Changes to a minibinder against a PadR-family regulator

The target is a bacterial transcription regulator PadR N-terminal domain-containing protein.

Target sequence: MNKEMLKGTIDLLILSVLKEEDNYGYQISKNITDKSDETFEIQEATLYLALKRLEKQGCIEAYWGEKTHGGKRKYYHIMDQGIKQLDGMKRDFQSLSEVVQRFM

Starting binder sequence: SMTLEEKKRELRRLARKAKRIAKRYEKAGRLSPEDRAEFQEVARRALEIYADAKDEEDAWLLATPVLNRFVMVMEDDNAKLKEEEEEEEEQ

Computed backbone of the complex, before any changes:
């Protein structure tokens, strides 16, 4: 039932990381884990599905970094639409409070 | 009142409690009355910190997983109670 809330939480965390700095998949996952003090971890497959969803929505844009000995890395950049979505999700957090109250 | 670091510390404590309660629920299939009450208190505390941290992104990000976990478990447990009540009424 609350899979949509989980997807929203993952999107929120990714956009928050990218708002600070462009980043690549592994490092995004690591930053989320570090920011939550390891209380919230995202599986690799789930992360890449979320990144694809955010790309399709126009919230982020992918680009290839410069070639290195380990090959190129796919970086993500938050777009204006992504910033608007992040701000909107913060503003809409009052509905999470209403949902929580139903179970008190 | 609470500094950002105090909010983050308390939210991490609440997240650990939420994780433990969710694990017990996963194994037992039901919330004990004690765990239900504790989970509700965890959610109340997280919601209070969230309300005070509206513009503080770090605290908000820490509170969200706690509240989502609470809703997921409570909704699932409540659905089981409703199914039990419907079965008893049909007899």
């Amino acid at each position: 039932m609350n899979k949509e809330m989980l997807k929203g939480t993952i999107d929120l965390l990714i956009l928050s990381v990218l708002k600070e700095e462009d980043n690549y998949g592994y490092q995004i996952s690591k930053n989320i884990t570090d920011k939550s003090d390891e209380t919230f971890e995202i599986q690799e497959a789930t992360l890449y599905l979320a990144l694809k969803r955010l790309e399709k929505q126009g919230c982020i844009e992918a680009y290839w970094g410069e070639k290195t000995h380990g090959g190129k890395r796919k970086y993500y950049h938050i777009m204006d639409q992504g910033i608007k979505q992040l701000d909107g999700m913060k503003r809409d957090f009052q509905s999470l409070s209403e949902v929580v109250q139903r179970f008190m | 009142s609470m500094t950002l670091e105090e909010k983050k510390r308390e939210l991490r404590r609440l997240a650990r409690k939420a994780k433990r309660i969710a694990k017990r629920y996963e194994k037992a299939g039901r919330l004990s009355p004690e765990d239900r009450a504790e989970f509700q208190e965890v959610a109340r505390r997280a919601l209070e910190i969230y309300a005070d941290a509206k513009d503080e992104e770090d605290a908000w990000l820490l509170a969200t997983p706690v509240l989502n976990r609470f809703v997921m478990v409570m909704e699932d447990d409540n659905a089981k109670l409703k199914e039990e009540e419907e079965e008893e009424e049909e007899q």

All structures and outcomes here are computed predictions, and none comes from a measurement.

The first mutant of the binder is P65I+N68V+E75R. P65 grazes target F40, N68 contacts target M5 and hydrogen-bonds to T9, and E75 lies against target F103. The modelled interface improves greatly, making this the baseline. I65 settles against target S36 and F40, V68 keeps M5 without the hydrogen bond, and R75 stays on F103. Added nonpolar surface probably suits this patch, though no change can be credited alone.

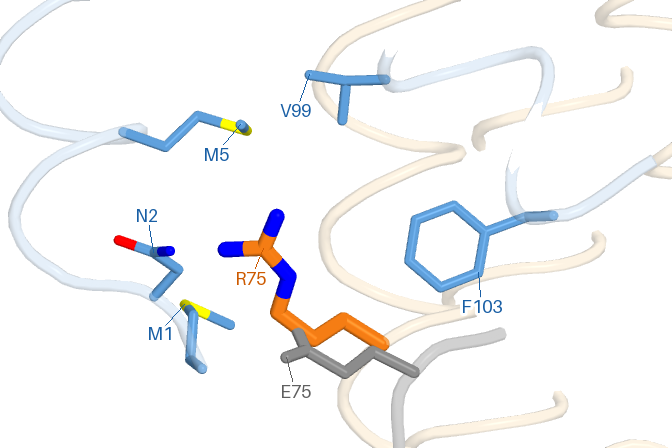
E75R near target M1, N2 and F103, with the old side chain gray, the new one orange and target residues blue. Dashes in these pictures mark polar contacts in a single prediction; the text follows the consensus of the predictions, so the two can differ.

In Q40I+I65Y+R69T, Q40 starts out against target M104 and hydrogen-bonded to the F103 backbone, I65 against target S36 and F40, and R69 bonded to the target T39 backbone. The mutant ranks far worse. It cannot be placed reliably on the target, so lost hydrogen bonds or crowding by tyrosine are only guesses.

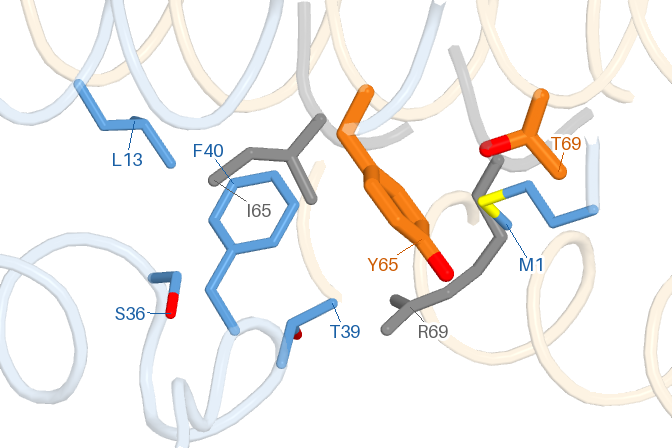
I65Y+R69T near target S36, T39 and F40.

K19S+Q40Y+N78I replaces K19, which touches target T39 and bonds to the E38 backbone, along with Q40, bonded to target F103, and N78, which brushes that residue. It scores far below the baseline. I78 now rests on F103, but both backbone hydrogen bonds disappear, which may outweigh the added packing.

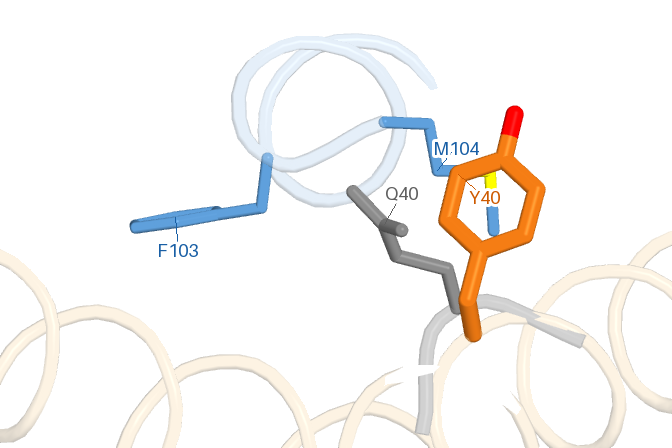
Q40Y beside target F103 and M104.

Next comes Y50F+A51K+E83A. Y50, on the binder's second helix, touches target F93, while the other two have no steady partner. The mutant ranks better and is carried forward. F50 keeps F93, and K51 just reaches target S97 and Q101. Shedding a hydroxyl may suit the nonpolar surroundings, but that change is not isolated.

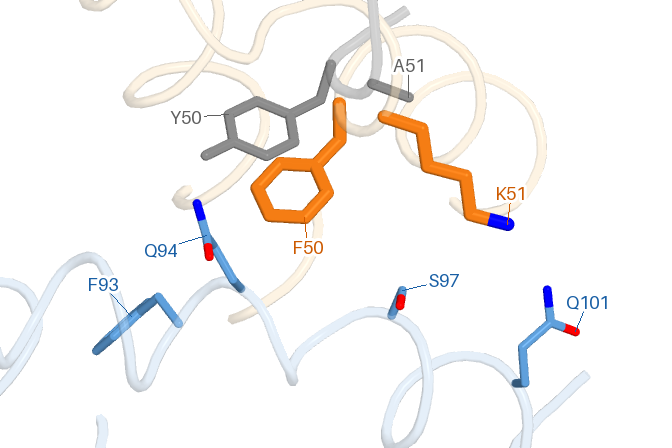
Y50F+A51K near target F93, S97 and Q101.

K8L changes a first-helix residue with no lasting target contact. It is predicted to boost binding and joins the baseline. Leucine finds no partner either, so the contacts do not explain the gain.

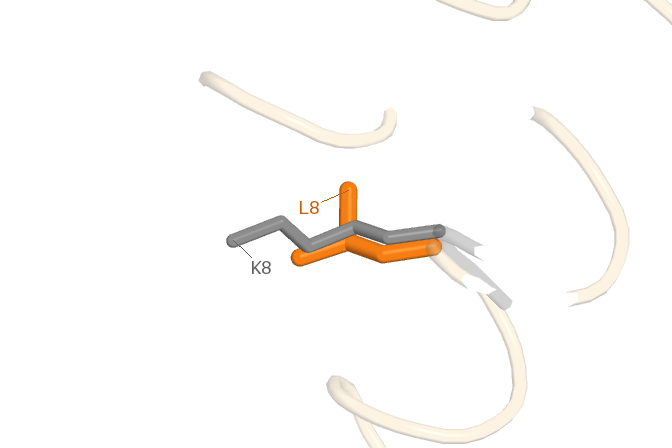
K8L, with no target residue close enough to draw.

R44K+R69A+R75A exchanges three arginines, which meet target M104, the T39 backbone and F103 respectively. The modelled interface deteriorates sharply. A75 still reaches F103, but K44 and A69 only skim their partners, and binder R16 loses its salt bridge to target D37. A weaker hold on the target loop carrying D37 and T39 probably contributes.

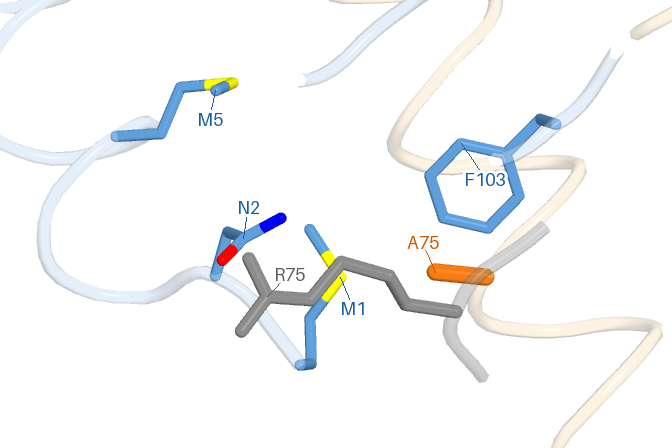
R75A near target M1, N2, M5 and F103.

In R44K+W60Y+M74L, R44 begins on target M104, W60 on target L12, K90 and F93, and M74 on target F103. This scores below the baseline. K44 and L74 keep their partners, while Y60 bonds to the target M89 backbone but leaves L12. The smaller ring may cover this patch less well.

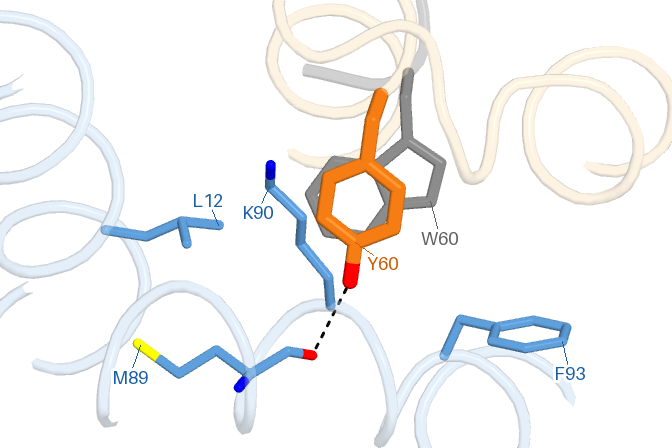
W60Y among target L12, M89, K90 and F93.

L62Q+M72L+M74V alters the binder's third helix, where L62 touches target S36, M72 target N2 and L6, and M74 target F103. It is predicted to diminish binding greatly. Q62 bonds to the target K35 backbone and V74 keeps F103, but L72 loses steady contact. Branched leucine may lack the reach of methionine.

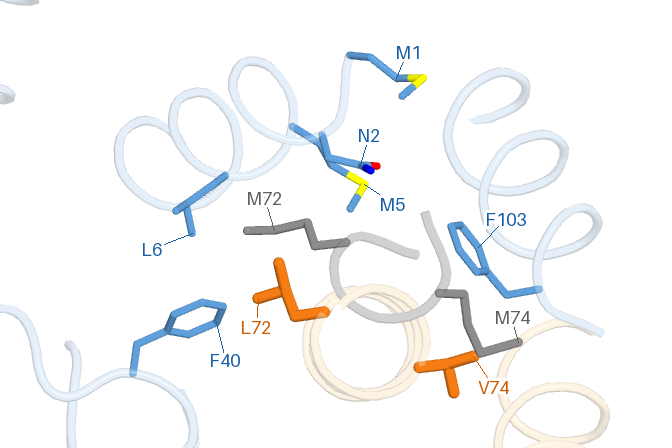
M72L+M74V near target N2, L6 and F103.

R75A alone trims the arginine lying against target F103. It ranks worse. Alanine retains that contact, but presumably offers the ring less surface than arginine's long chain does. Binder W60 and T64 also slip off target F93.

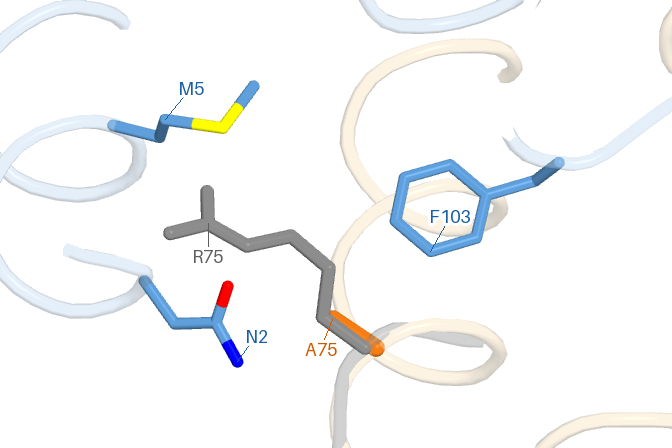
R75A beside target N2, M5 and F103.

With A15L+R16M+R75K, the original contacts are A15 on target T39, R16 paired with target D37, and R75 on target F103. The mutant scores far below the baseline. L15 shifts to D37, M16 has no partner, and K75 keeps F103. Binder K19 also loses its bond to target E38, suggesting that lost charge and added bulk unsettle the fit to this acidic loop.

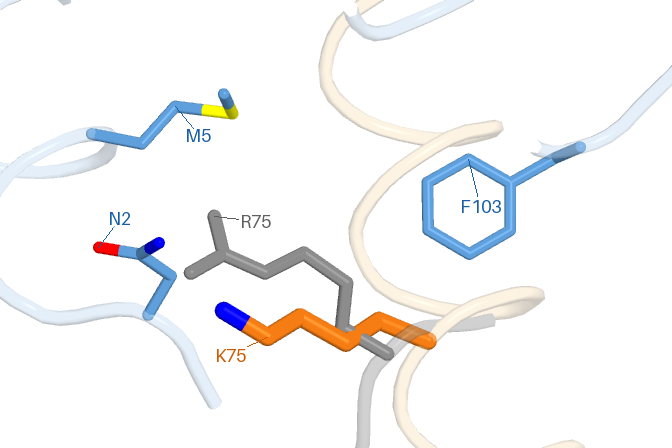
R75K beside target N2, M5 and F103.

R45K+N78D involves R45, which has no steady target contact, and N78, which only brushes target F103. The modelled interface improves, and both changes are kept. K45 remains unpartnered, while D78 sits more firmly against F103, a possible source of the gain.

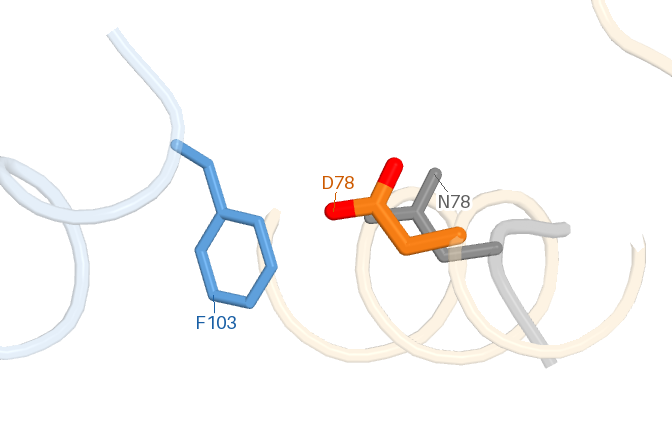
N78D next to target F103.

D76E+L81A changes two third-helix residues, neither in regular contact with the target. It scores above the baseline and replaces it. A81 stays free, E76 grazes target N2, and binder R75 gains a hydrogen bond to N2. The benefit may therefore be indirect, through the positioning of R75.

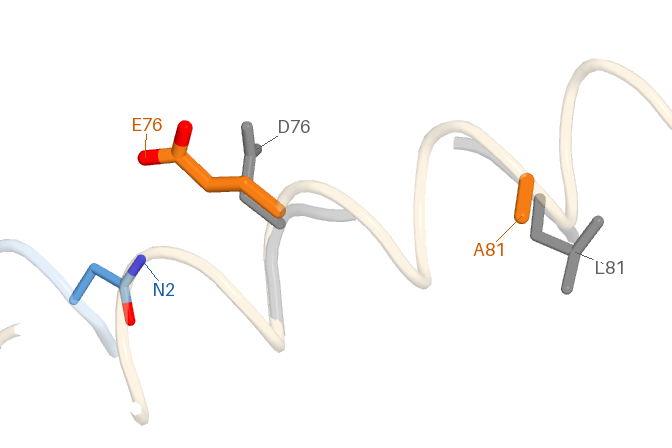
D76E+L81A with target N2.

In K54E+L62I, K54 is a binder loop residue without a steady partner, and L62 rests on target S36. The mutant ranks far worse. E54 stays free, I62 moves to target K35, and binder L47 and F50 lose contacts along target L96, V100 and Q101. Either the new branching or the reversed charge might shift how the binder sits.

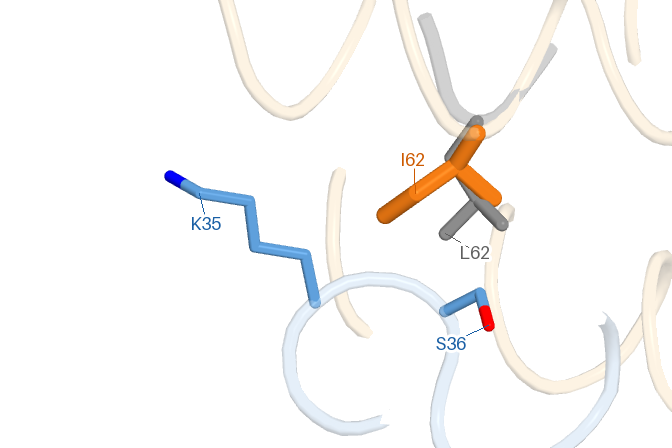
L62I near target K35 and S36.

Q40E+F50D+M72I acts on Q40 at target F103 and M104, F50 now at target L96, and M72 at target N2 and L6. A large drop in binding is predicted. E40 loses the backbone bond to F103, D50 lies against target F93, and I72 keeps N2 but loses L6. Glutamate cannot donate glutamine's hydrogen bond, and a charge in the nonpolar patch is probably costly too.

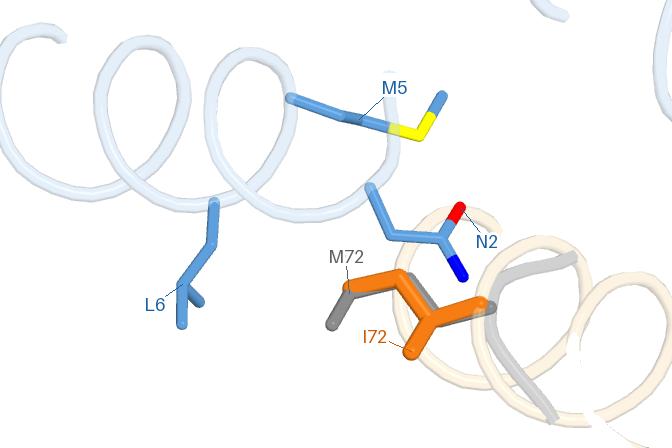
M72I near target N2, M5 and L6.

R16P+E76Q+D78A replaces the residues that pair with target D37, graze N2 and touch F103, respectively. The modelled interface deteriorates badly. Q76 still grazes N2, but the salt bridge and the contact from position 78 vanish, as do the bonds from binder M72 and R75 to target N2. Proline may also distort the first helix.

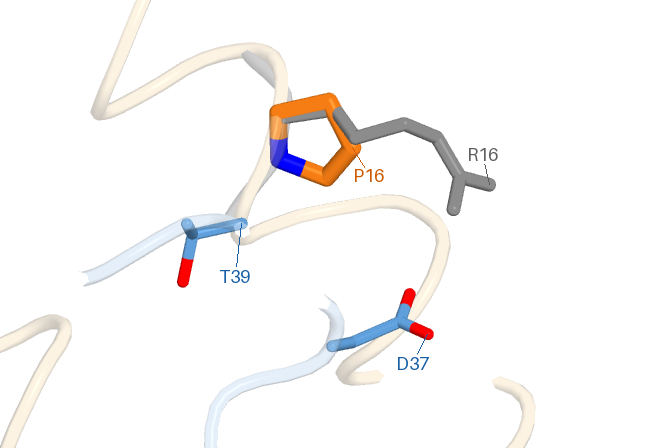
R16P beside target D37 and T39.

In V68Q+R69Q+R75A, V68 starts on target M5, R69 on the target T39 backbone, and R75 on target M1, N2 and F103. This ranks far worse. Q68 touches target M5 and L96, Q69 loses contact, and A75 keeps only F103. Lost arginine contacts and a polar amide among nonpolar neighbours could both matter.

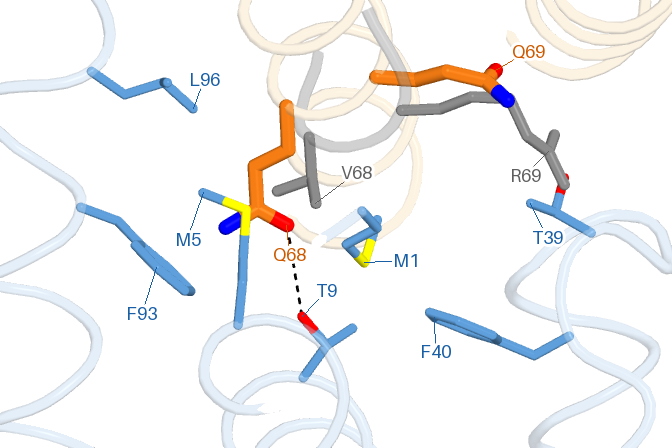
V68Q+R69Q near target M5, T39, F40 and L96.

R75A is now tried alone on a baseline where R75 touches target M1 and F103 and hydrogen-bonds to N2. It scores far below that baseline. Only the F103 contact survives. The penalty is larger than for the same single change earlier, probably because the arginine now does more.

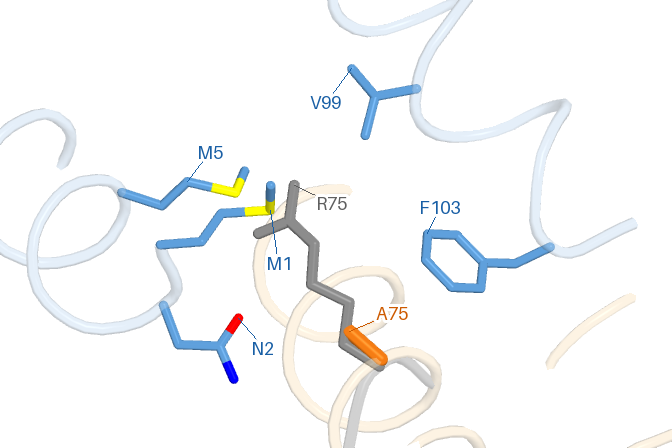
R75A among target M1, N2, V99 and F103.

A43I+D78E enlarges A43, which sits against target M104, and D78, against target F103. It is predicted to diminish binding sharply. I43 keeps M104 and E78 gains a salt bridge to target R102, but binder L47 comes off target S97, V100 and Q101. Isoleucine may wedge the second helix away.

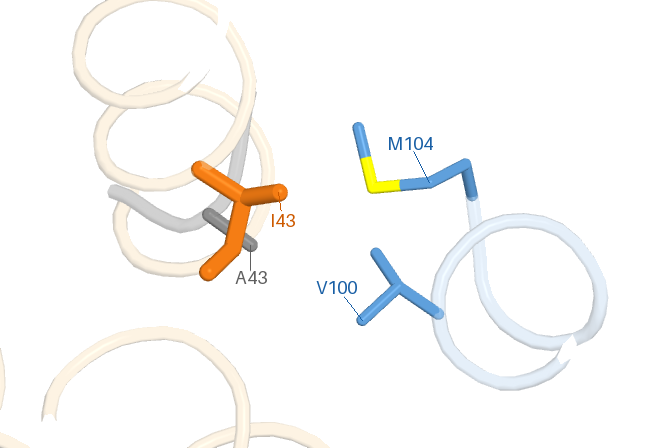
A43I near target V100 and M104.

E57Y replaces a glutamate that hydrogen-bonds to target S16 and pairs with K90, while lying near the like-charged E20. The modelled interface deteriorates greatly. Tyrosine lies against target S16, E20 and K35, and binder L47 and W60 lose some packing. The polar links seem to be worth more than relief from the repulsion.

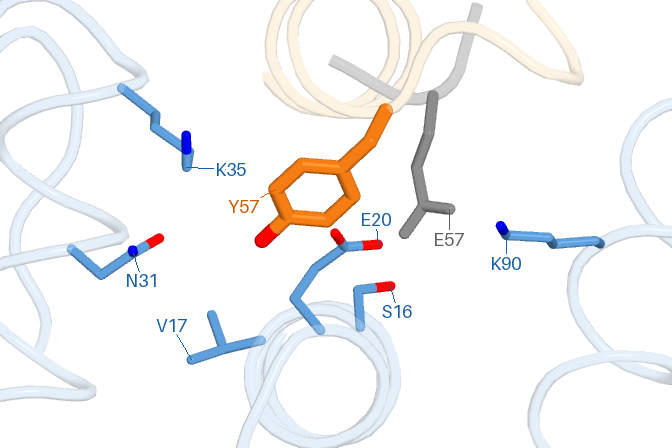
E57Y among target S16, E20, K35 and K90.

The best design carries K8L+R45K+Y50F+A51K+P65I+N68V+E75R+D76E+N78D+L81A+E83A. It ranks far better than the start, and its interface is predicted with confidence.

Final binder sequence: SMTLEEKLRELRRLARKAKRIAKRYEKAGRLSPEDRAEFQEVARKALEIFKDAKDEEDAWLLATIVLVRFVMVMREDDAKAKAEEEEEEEQ

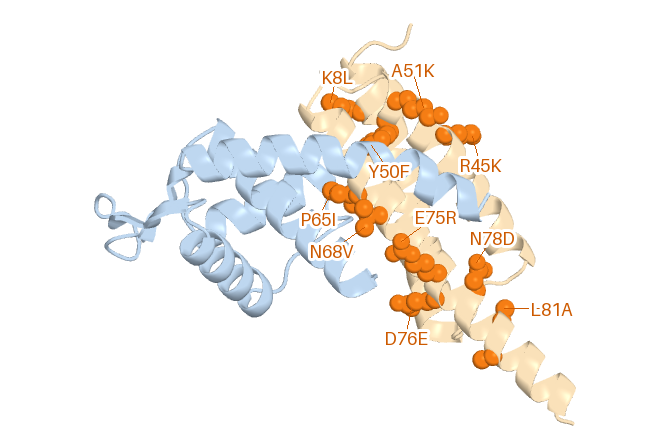
The final complex, with the target pale blue, the binder pale orange and side chains that differ from the start as orange spheres.

The predictions favor a binder with a largely nonpolar central face. On its third helix, W60 covers target L12, K90 and F93, L62 and I65 meet target S36, V68 and V71 meet target M5, and L67, F70 and M74 cover the target stretch from L96 to M104. A flexible methionine at binder position 72 reaches target L6. The second helix adds L47, an uncharged ring at 50 and a small residue at 43.

Around that face, the predictions favor polar side chains with specific partners. Single changes give the clearest support to binder E57, facing target S16 and K90, and binder R75, spanning target M1, N2 and F103. Leucine at binder position 8 also helps, for no evident interface reason. Combined changes suggest keeping binder R16, K19 and R69 against the target's D37 to T39 loop, and a hydrogen-bond donor at binder position 40.

In the binder, the predictions argue against alanine at 75 and tyrosine at 57. Less directly, they also disfavor bulk at 43, charge at 50, proline at 16, shorter side chains at 69 and branched ones at 72.